# Fitting a nanobody to a haloacid dehalogenase

The starting design is a 117-residue nanobody that sits across helices and strands of its target, a haloacid dehalogenase from Paenibacillaceae.

Target: MFKKTQLVLDLAGVLVSNLSPLFWRQIAELAGNISCEQLKERFKAELREDFWSGRMAEEEFWVWLVRICPNLDMEAARKLLNNNLIALPAIEHLAKWSKYANIHLLSNHRVEWLRPLLSSIKPHIQSCTISSEVGFCKPDIRIYEIVSSHINSRNPILFVDDQAKNFPPATKLGWSTLQADSLGNWIEEVNKIINGINNN

Starting nanobody: EVQLVESGGGLVQTGGSLRLSCTASGSISNFYFMGWYRQVPGTQYELVAGIFGDDYIYYEDSVKGRFTISRDNAKNTLYLQMNSLKPEDTGMYYCAGDYKGRLFKSWGQGTQVTVSS

In silico complex, binder last:
């Protein structure tokens, strides 16, 4: 059986910038009627699980946002969303990594918001598991099991995520884990791990 | 390879305590994850407790409040303090971790814990 490293990558905080807190701060400033903290707390209480899992349609988020922020310029709000989904430096490493590893995406996100990025990196990606498409979010073990279904059980798995709360289910499944730091030191660690496999 | 060696297992009565130790041959600060697994023979390994990165600690629900994981970087040692032990805690306990620069998880040889009624 061919042994090849399986690299499972988060999107937000790893390949694309996180929306929180800057997106919420910018919305609150544009709206003028609600603080960033209040807006984030309402999203958490009222939508967050249903939204990221895909049980809620994207347009229901915008309807909700208009109700909370009735004077908000919705065209500007949609532009703020797009401006906050910025490719991170690791994107430039995917081509090299894909020569030595199978790359899988695992993200709590909206597929509609990620589509341009996903299209651009598709040649390097073996599988893509997005919570809004499959109905489960990290750290629910079921979304990790979906990723595992794309991987031969004998192949070693390295999971990279910027949030440590997402590691226990991966570790229960036998995946190795690496936290993505904001300074990008994790990129060199992935390079080192991939080089070690090549030299062995 | 980094070696992990467990100690501190043994036979103890229900309600008793044990402290497991896991000493690493390399610097313990180079583990992105260190934790304790247990196995009753013929079953899958169960993650009992783990430390991810510097300070994120995980406990399995069945041991919360009774077990405490900790580490001492100066001694290159991971600990599991097990209090209020129950017969269900009986099994082989393994130290494991994700070491810097390595893909495969490092495992110790195991130490037996037996809780008598």
């Amino acid at each position: 059986m061919f042994k090849k490293t399986q690299l499972v990558l988060d999107l937000a905080g790893v390949l694309v910038s996180n929306l929180s807190p800057l997106f919420w701060r910018q919305i609150a400033e544009l709206a003028g009627n609600i603080s960033c903290e209040q807006l984030k707390e309402r999203f958490k209480a009222e939508l967050r699980e249903d939204f990221w899992s895909g049980r809620m349609a994207e347009e229901e988020f915008w309807v909700w946002l208009v109700r909370i922020c009735p004077n908000l310029d919705m065209e500007a709000a949609r532009k703020l969303l797009n401006n906050n989904l910025i490719a991170l430096p690791a994107i430039e490493h995917l081509a090299k990594w894909s020569k030595y590893a199978n790359i899988h995406l695992l993200s709590n996100h909206r597929v509609e918001w990620l589509r341009p990025l996903l299209s651009s990196i598709k040649p390097h990606i073996q599988s893509c598991t997005i919570s809004s498409e499959v109905g489960f979010c990290k750290p629910d073990i079921r979304i990790y099991e979906i990723v595992s279904s794309h991987i031969n059980s004998r192949n070693p798995i390295l999971f990279v995520d910027d949030q440590a709360k997402n590691f226990p289910p991966a570790t229960k499944l036998g995946w190795s884990t690496l936290q993505a730091d904001s300074l990008g030191n994790w990129i060199e660690e992935v390079n080192k791990i991939i080089n070690g496999i090549n030299n062995n | 390879e980094v070696q992990l060696v467990e100690s501190g297992g043994g036979l103890v009565q229900t309600g008793g305590s044990l402290r497991l130790s896991c000493t690493a041959s390399g610097s313990i600060s180079n583990f992105y994850f260190m934790g304790w697994y247990r196995q009753v023979p013929g079953t899958q390994y169960e993650l009992v407790a783990g430390i991810f990165g510097d300070d994120y600690i995980y406990y399995e629900d069945s041991v919360k409040g009774r077990f405490t994981i900790s580490r001492d970087n100066a001694k290159n040692t991971l600990y599991l303090q097990m209090n209020s032990l129950k017969p269900e805690d009986t099994g082989m306990y393994y130290c494991a971790g994700d070491y810097k620069g390595r893909l495969f998880k490092s495992w110790g040889q195991g130490t037996q814990v037996t809780v008598s009624s």

Numbering runs sequentially along each chain, without an antibody scheme. All structures and outcomes here come from computer prediction, not from experiment.

The binder's CDR2 aromatics, Phe52, Tyr56 and Tyr58, cover a helical stretch from target Ala164 to Lys172, and its framework Glu60 forms a salt bridge with that lysine. In CDR1, Tyr32 reaches target Glu189 and Phe33 rests on target Thr171. In CDR3, Leu103 nestles among the target's Thr5, Pro156, Leu158, Ile193 and Ile197.

## Candidate 1

Q: How do R102F and F104L affect recognition of the target?

A: Predicted recognition improves. Binder Arg102 only grazed target Ile193, whereas Phe102 lies against target Asn198. Binder Leu104 keeps the contact Phe104 had with target Pro156. The new ring contact may help, though neither substitution is tested alone. This becomes the current lead.

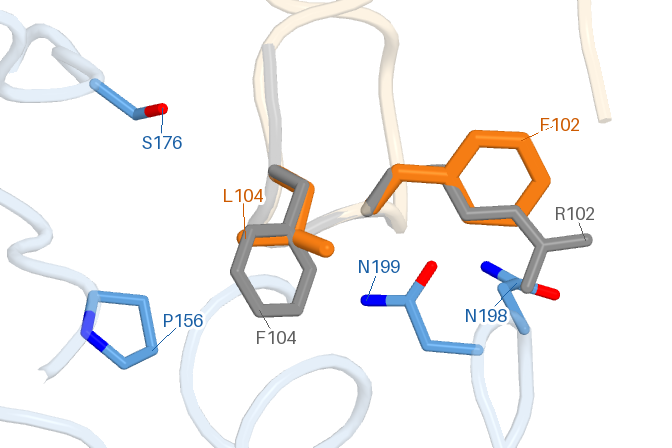
F104L and R102F near target Pro156 and Asn198, with old side chains gray, new ones orange and target residues blue. Only one of the repeated predictions is pictured each time, with dashes for its possible hydrogen bonds; some don't hold up in repeat predictions, and the text doesn't count them.

## Candidate 2

Q: How does the Y32N, F33G, F102S variant fare against the current lead?

A: It fares better in the prediction. Binder Tyr32 touched target Leu178 and Glu189; Asn32 keeps Leu178 and hydrogen-bonds to target Thr177 and the backbone of Gln179. A short amide suits exposed backbone, which may outweigh losing the binder's ring contacts at 33 and 102, with target Thr171 and Asn198. All three substitutions carry forward.

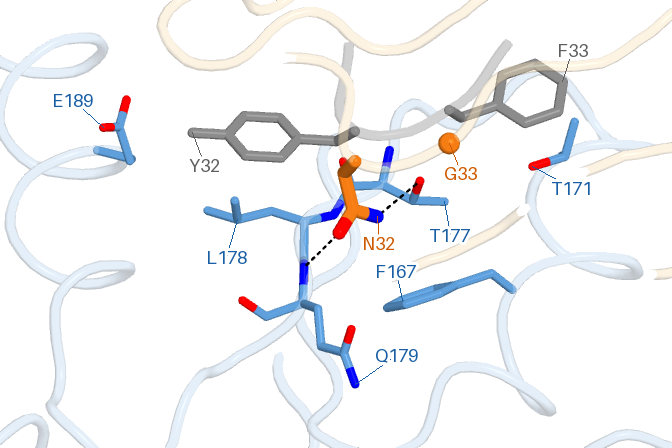
Y32N and F33G with target Thr171, Thr177, Leu178, Gln179 and Glu189.

## Candidate 3

Q: How does binding shift, if at all, with G53T and G101D?

A: Predicted binding hardly shifts. Where binder Gly53 made only glancing contact, Thr53 hydrogen-bonds to target Gln179. Binder Asp101 keeps the glycine's backbone bond to target Glu189 and adds a salt bridge to target Lys192, but also puts negative charge near Glu189. Attraction and repulsion may cancel. The current lead stays.

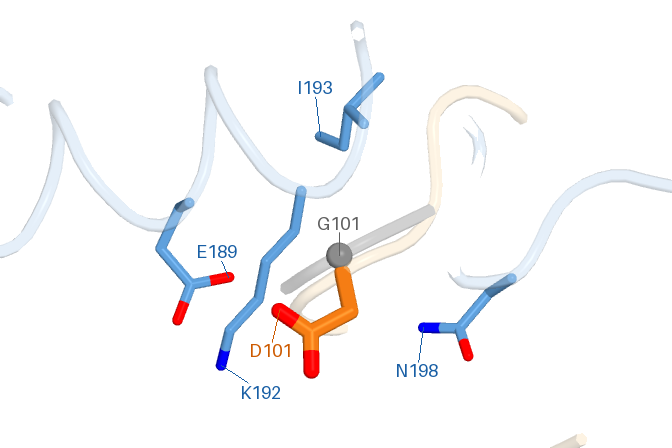
G101D near target Glu189 and Lys192.

## Candidate 4

Q: Would N32S, F52G and Y56E tighten or loosen the grip?

A: Neither, the prediction suggests. Binder position 32 loses its hydrogen bonds, while 52 and 56 leave the target helix. The nanobody settles in a different pose, so the tie does not show that these contacts are dispensable in the original one. The current lead is kept.

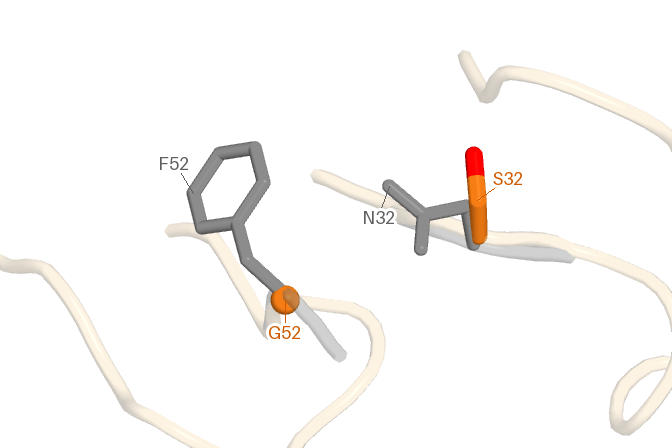
N32S and F52G, with the old binder overlaid on the new pose and no target residue near enough to draw.

## Candidate 5

Q: What do Y56H, L103S and K105R do to recognition?

A: Predicted recognition suffers badly. Binder His56 still meets target Ala164 and Lys165, and Arg105 keeps a bond to the backbone of target Trp175 while reaching Thr171. Binder Ser103 retains its backbone bond to target Ser176 but loses leucine's contacts with Thr5, Pro156 and Ile193. Vacating that largely nonpolar patch is the likeliest cost. The substitutions are dropped.

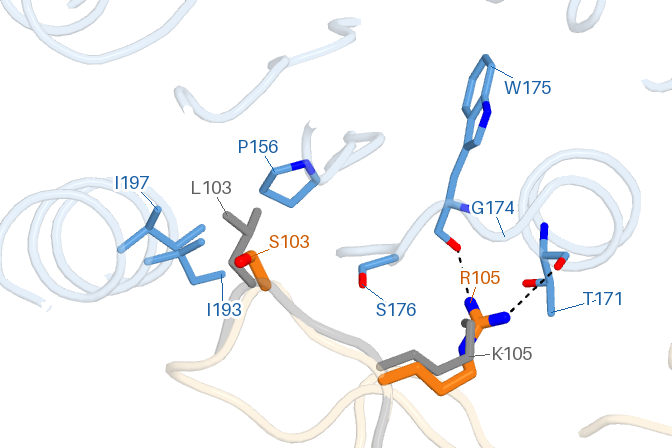
L103S and K105R with target Pro156, Thr171, Trp175, Ser176 and Ile193.

## Candidate 6

Q: How does G33F, F52Y, K105H compare with the current lead?

A: It is predicted to fare better. Restoring binder Phe33 covers target Thr171 again. Binder Tyr52 keeps the ring contacts with target Phe167, Pro168 and Thr171, and adds a hydrogen bond to the threonine. Binder His105 trades lysine's bonds to target Trp175 and Ser176 for one to the Gly174 backbone, and leans on Ser176. Binder Asn32 also switches from target Thr177 to Glu189. Fuller coverage of Thr171 plausibly contributes, and this becomes the current lead.

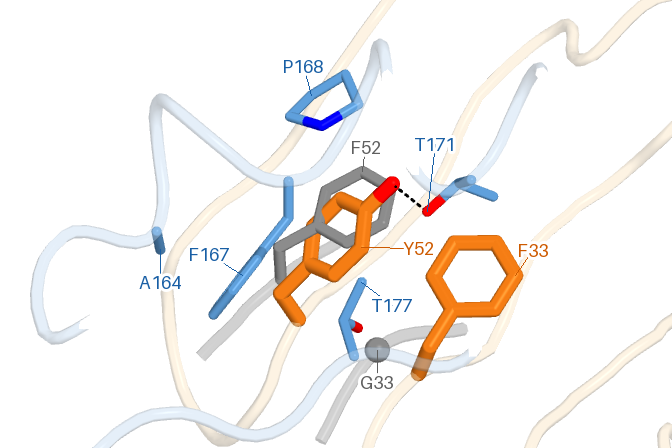
F52Y and G33F beside target Phe167, Pro168 and Thr171.

## Candidate 7

Q: Which way does binding move with Y56G, G101L and L103I?

A: Predicted binding falls steeply, and no reliable placement emerges. The binder loses the ring that covered target Ala164, Lys165 and Pro168, gains bulk beside target Glu189, and changes the branching of its nonpolar anchor at 103. Any of these could be responsible. The current lead stands.

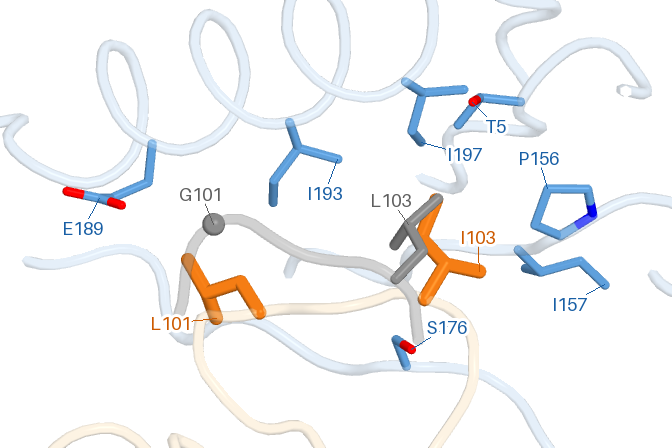
L103I and G101L near target Pro156, Glu189, Ile193 and Ile197.

## Candidate 8

Q: Would Y56V, Y58R and G101L strengthen or weaken the hold?

A: Weaken it greatly, by prediction, leaving the pose uncertain. In the current lead, both binder tyrosines lie on target Pro168, and Tyr58 hydrogen-bonds to target Lys172. Valine offers less surface, arginine may repel that lysine, and leucine may suit the charged surroundings of 101 poorly. None is retained.

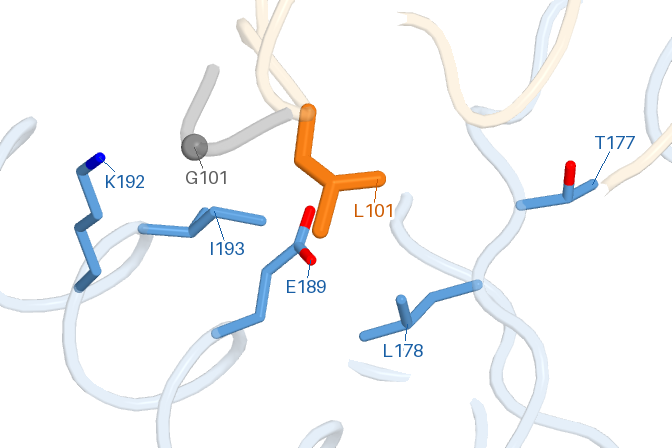
G101L, overlaid on the earlier pose, near target Glu189, Lys192 and Ile193.

## Candidate 9

Q: What effect do Y52F, D54E and L104F have on recognition?

A: Predicted recognition suffers. Binder Phe52 keeps the ring contacts but cannot hydrogen-bond to target Thr171. Positions 54 and 104 had no lasting contact; now binder Glu54 skims target Gln179 and Phe104 meets target Pro156. Binder His105 loses its contacts, and Asn32 returns from target Glu189 to Thr177. The missing hydroxyl may matter, but is not isolated. The current lead remains.

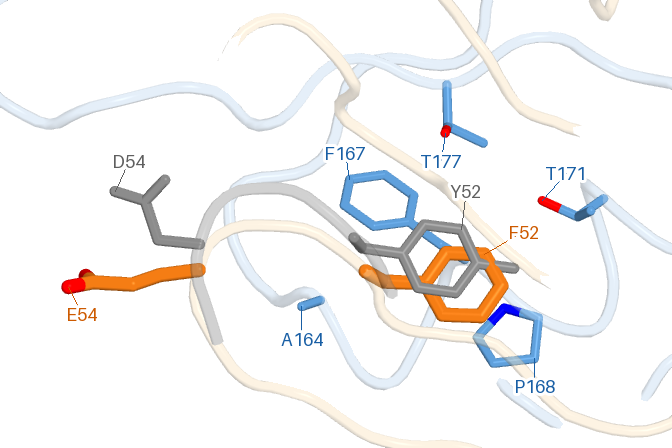
Y52F and D54E with target Phe167, Pro168 and Thr171.

## Candidate 10

Q: How does the Y52P, Y58W variant fare?

A: Far worse in the prediction, with no dependable pose. Binder Tyr52 and Tyr58 flanked target Pro168 and hydrogen-bonded to Thr171 and Lys172. Proline removes one aromatic ring and may distort the backbone, while tryptophan is bulkier and lacks the hydroxyl. Both are set aside.

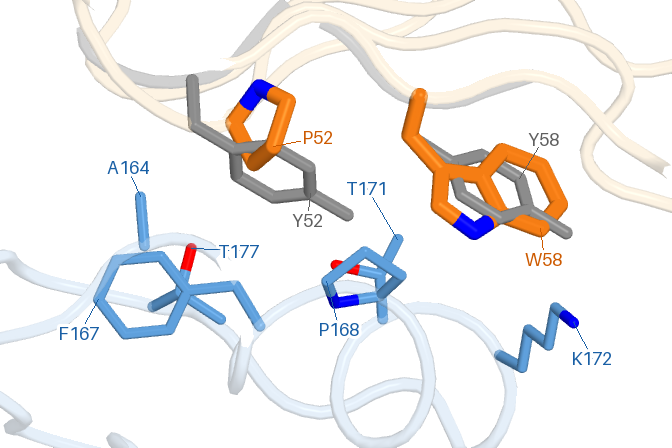
Y52P and Y58W, overlaid on the earlier pose, beside target Pro168, Thr171 and Lys172.

## Candidate 11

Q: Does binding shift with Y58R and S102Y?

A: It is predicted to shift sharply downward, and the binder cannot be placed with confidence. Arginine again replaces the binder's ring on target Pro168 and brings positive charge toward Lys172. Binder Ser102 only brushed target Ile193, and that position accepted a ring earlier, so Y58R is the stronger suspect. The current lead is unchanged.

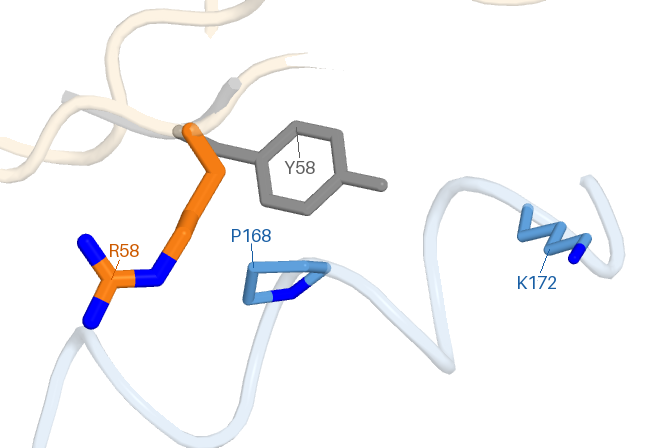
Y58R beside target Pro168 and Lys172.

## Candidate 12

Q: Would F33Y, Y52D and L103I tighten or loosen the grip?

A: Loosen it severely, the prediction says, with no trustworthy pose. Binder Asp52 puts a charge where a ring covered target Phe167 and Pro168. Binder Tyr33 adds a hydroxyl near target Thr171, and Ile103 may fit leucine's niche less well. Their effects cannot be separated, and none carries forward.

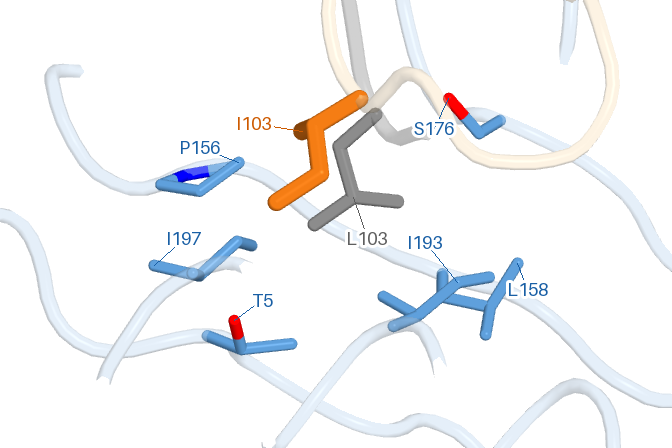
L103I, overlaid on the earlier pose, among target Pro156, Leu158, Ile193 and Ile197.

## Candidate 13

Q: How do F33Y, Y52F and H105K affect recognition?

A: Predicted recognition suffers greatly. Both binder rings still touch target Thr171, but the hydrogen bond from 52 disappears. Binder Lys105 loses histidine's hold on target Gly174 and Ser176, and Asn32 releases target Glu189. New bonds from binder Asp98 and Leu103 to the target strand apparently do not compensate, though the contacts only partly explain so large a drop. The current lead holds.

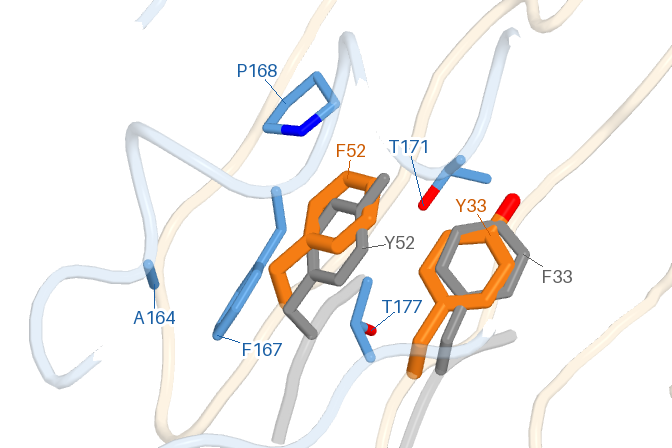
Y52F and F33Y around target Phe167, Pro168 and Thr171.

## Candidate 14

Q: How does N32Q, F33L, Y56A measure up to the current lead?

A: It is predicted to fare much worse, in a different pose. Binder Gln32 lacks asparagine's bond to target Glu189, Leu33 scarcely reaches target Thr171, and Ala56 leaves the helix. Losing two rings and a polar link together may unseat the binder. The variant is dropped.

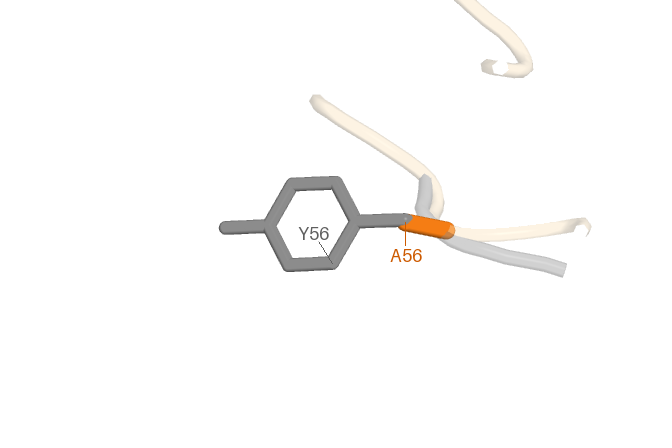
Y56A, with the old binder overlaid on the new pose and no target residue within drawing range.

## Candidate 15

Q: How does binding respond to Y52I, Y58H and G101M?

A: Predicted binding drops steeply, and the pose is unresolved. The binder loses both hydroxyls that bonded to target Thr171 and Lys172, probably along with some cover over Pro168. Binder Met101 also adds a long nonpolar chain near target Glu189. The current lead is retained.

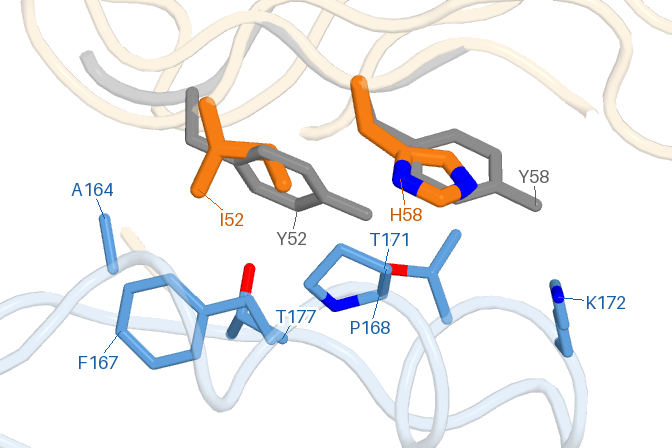
Y52I and Y58H, overlaid on the earlier pose, near target Pro168, Thr171 and Lys172.

## Candidate 16

Q: Would Y56W and Y58E firm up or relax the grip?

A: Relax it greatly, according to the prediction. Binder Trp56 keeps tyrosine's contacts with target Ala164, Lys165 and Pro168. Binder Glu58 still touches Pro168 but loses target Lys172, despite their opposite charges. Binder Leu47 also leaves the helix, and Asn32 moves off target Glu189. This suggests that charge cannot replace tyrosine's shape at 58. Neither substitution is kept.

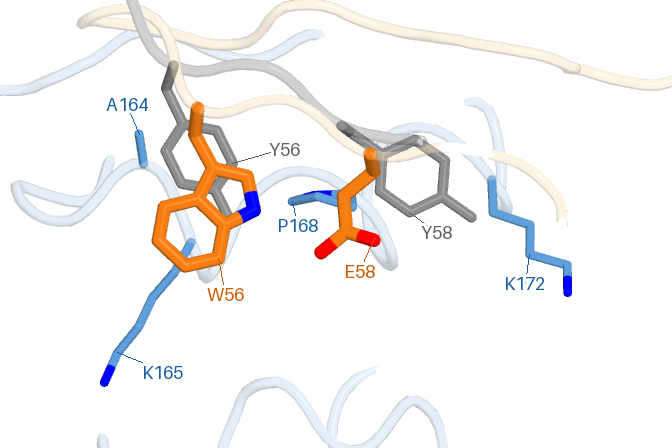
Y56W and Y58E along target Ala164, Lys165, Pro168 and Lys172.

## What the target wants

Candidate 6 is the best overall, with a confidently modelled interface and far better predicted binding than the start. Its net substitutions are Y32N, F52Y, R102S, F104L and K105H.

Final nanobody: EVQLVESGGGLVQTGGSLRLSCTASGSISNFNFMGWYRQVPGTQYELVAGIYGDDYIYYEDSVKGRFTISRDNAKNTLYLQMNSLKPEDTGMYYCAGDYKGSLLHSWGQGTQVTVSS

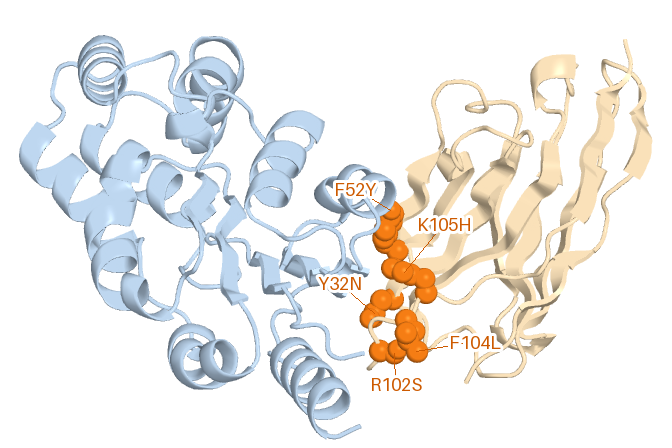
The final complex, with the target pale blue, the binder pale orange and side chains that differ from the start as orange spheres.

Since substitutions came in groups, individual preferences are inferences. The predictions favor aromatic cover on the target's Ala164 to Lys172 helix: binder tyrosines at 52, 56 and 58, with 52 and 58 hydrogen-bonding to target Thr171 and Lys172. Binder Phe33, Leu47 and Glu60 support that patch. They also favor binder Leu103 in the niche around target Pro156, Leu158, Ile193 and Ile197, His105 by target Gly174 and Ser176, and Asn32 and the Gly101 backbone bonding to target Glu189.

The predictions generally disfavor stripping the CDR2 rings, placing either charge at binder position 58, putting serine or isoleucine at 103, or adding nonpolar bulk at 101.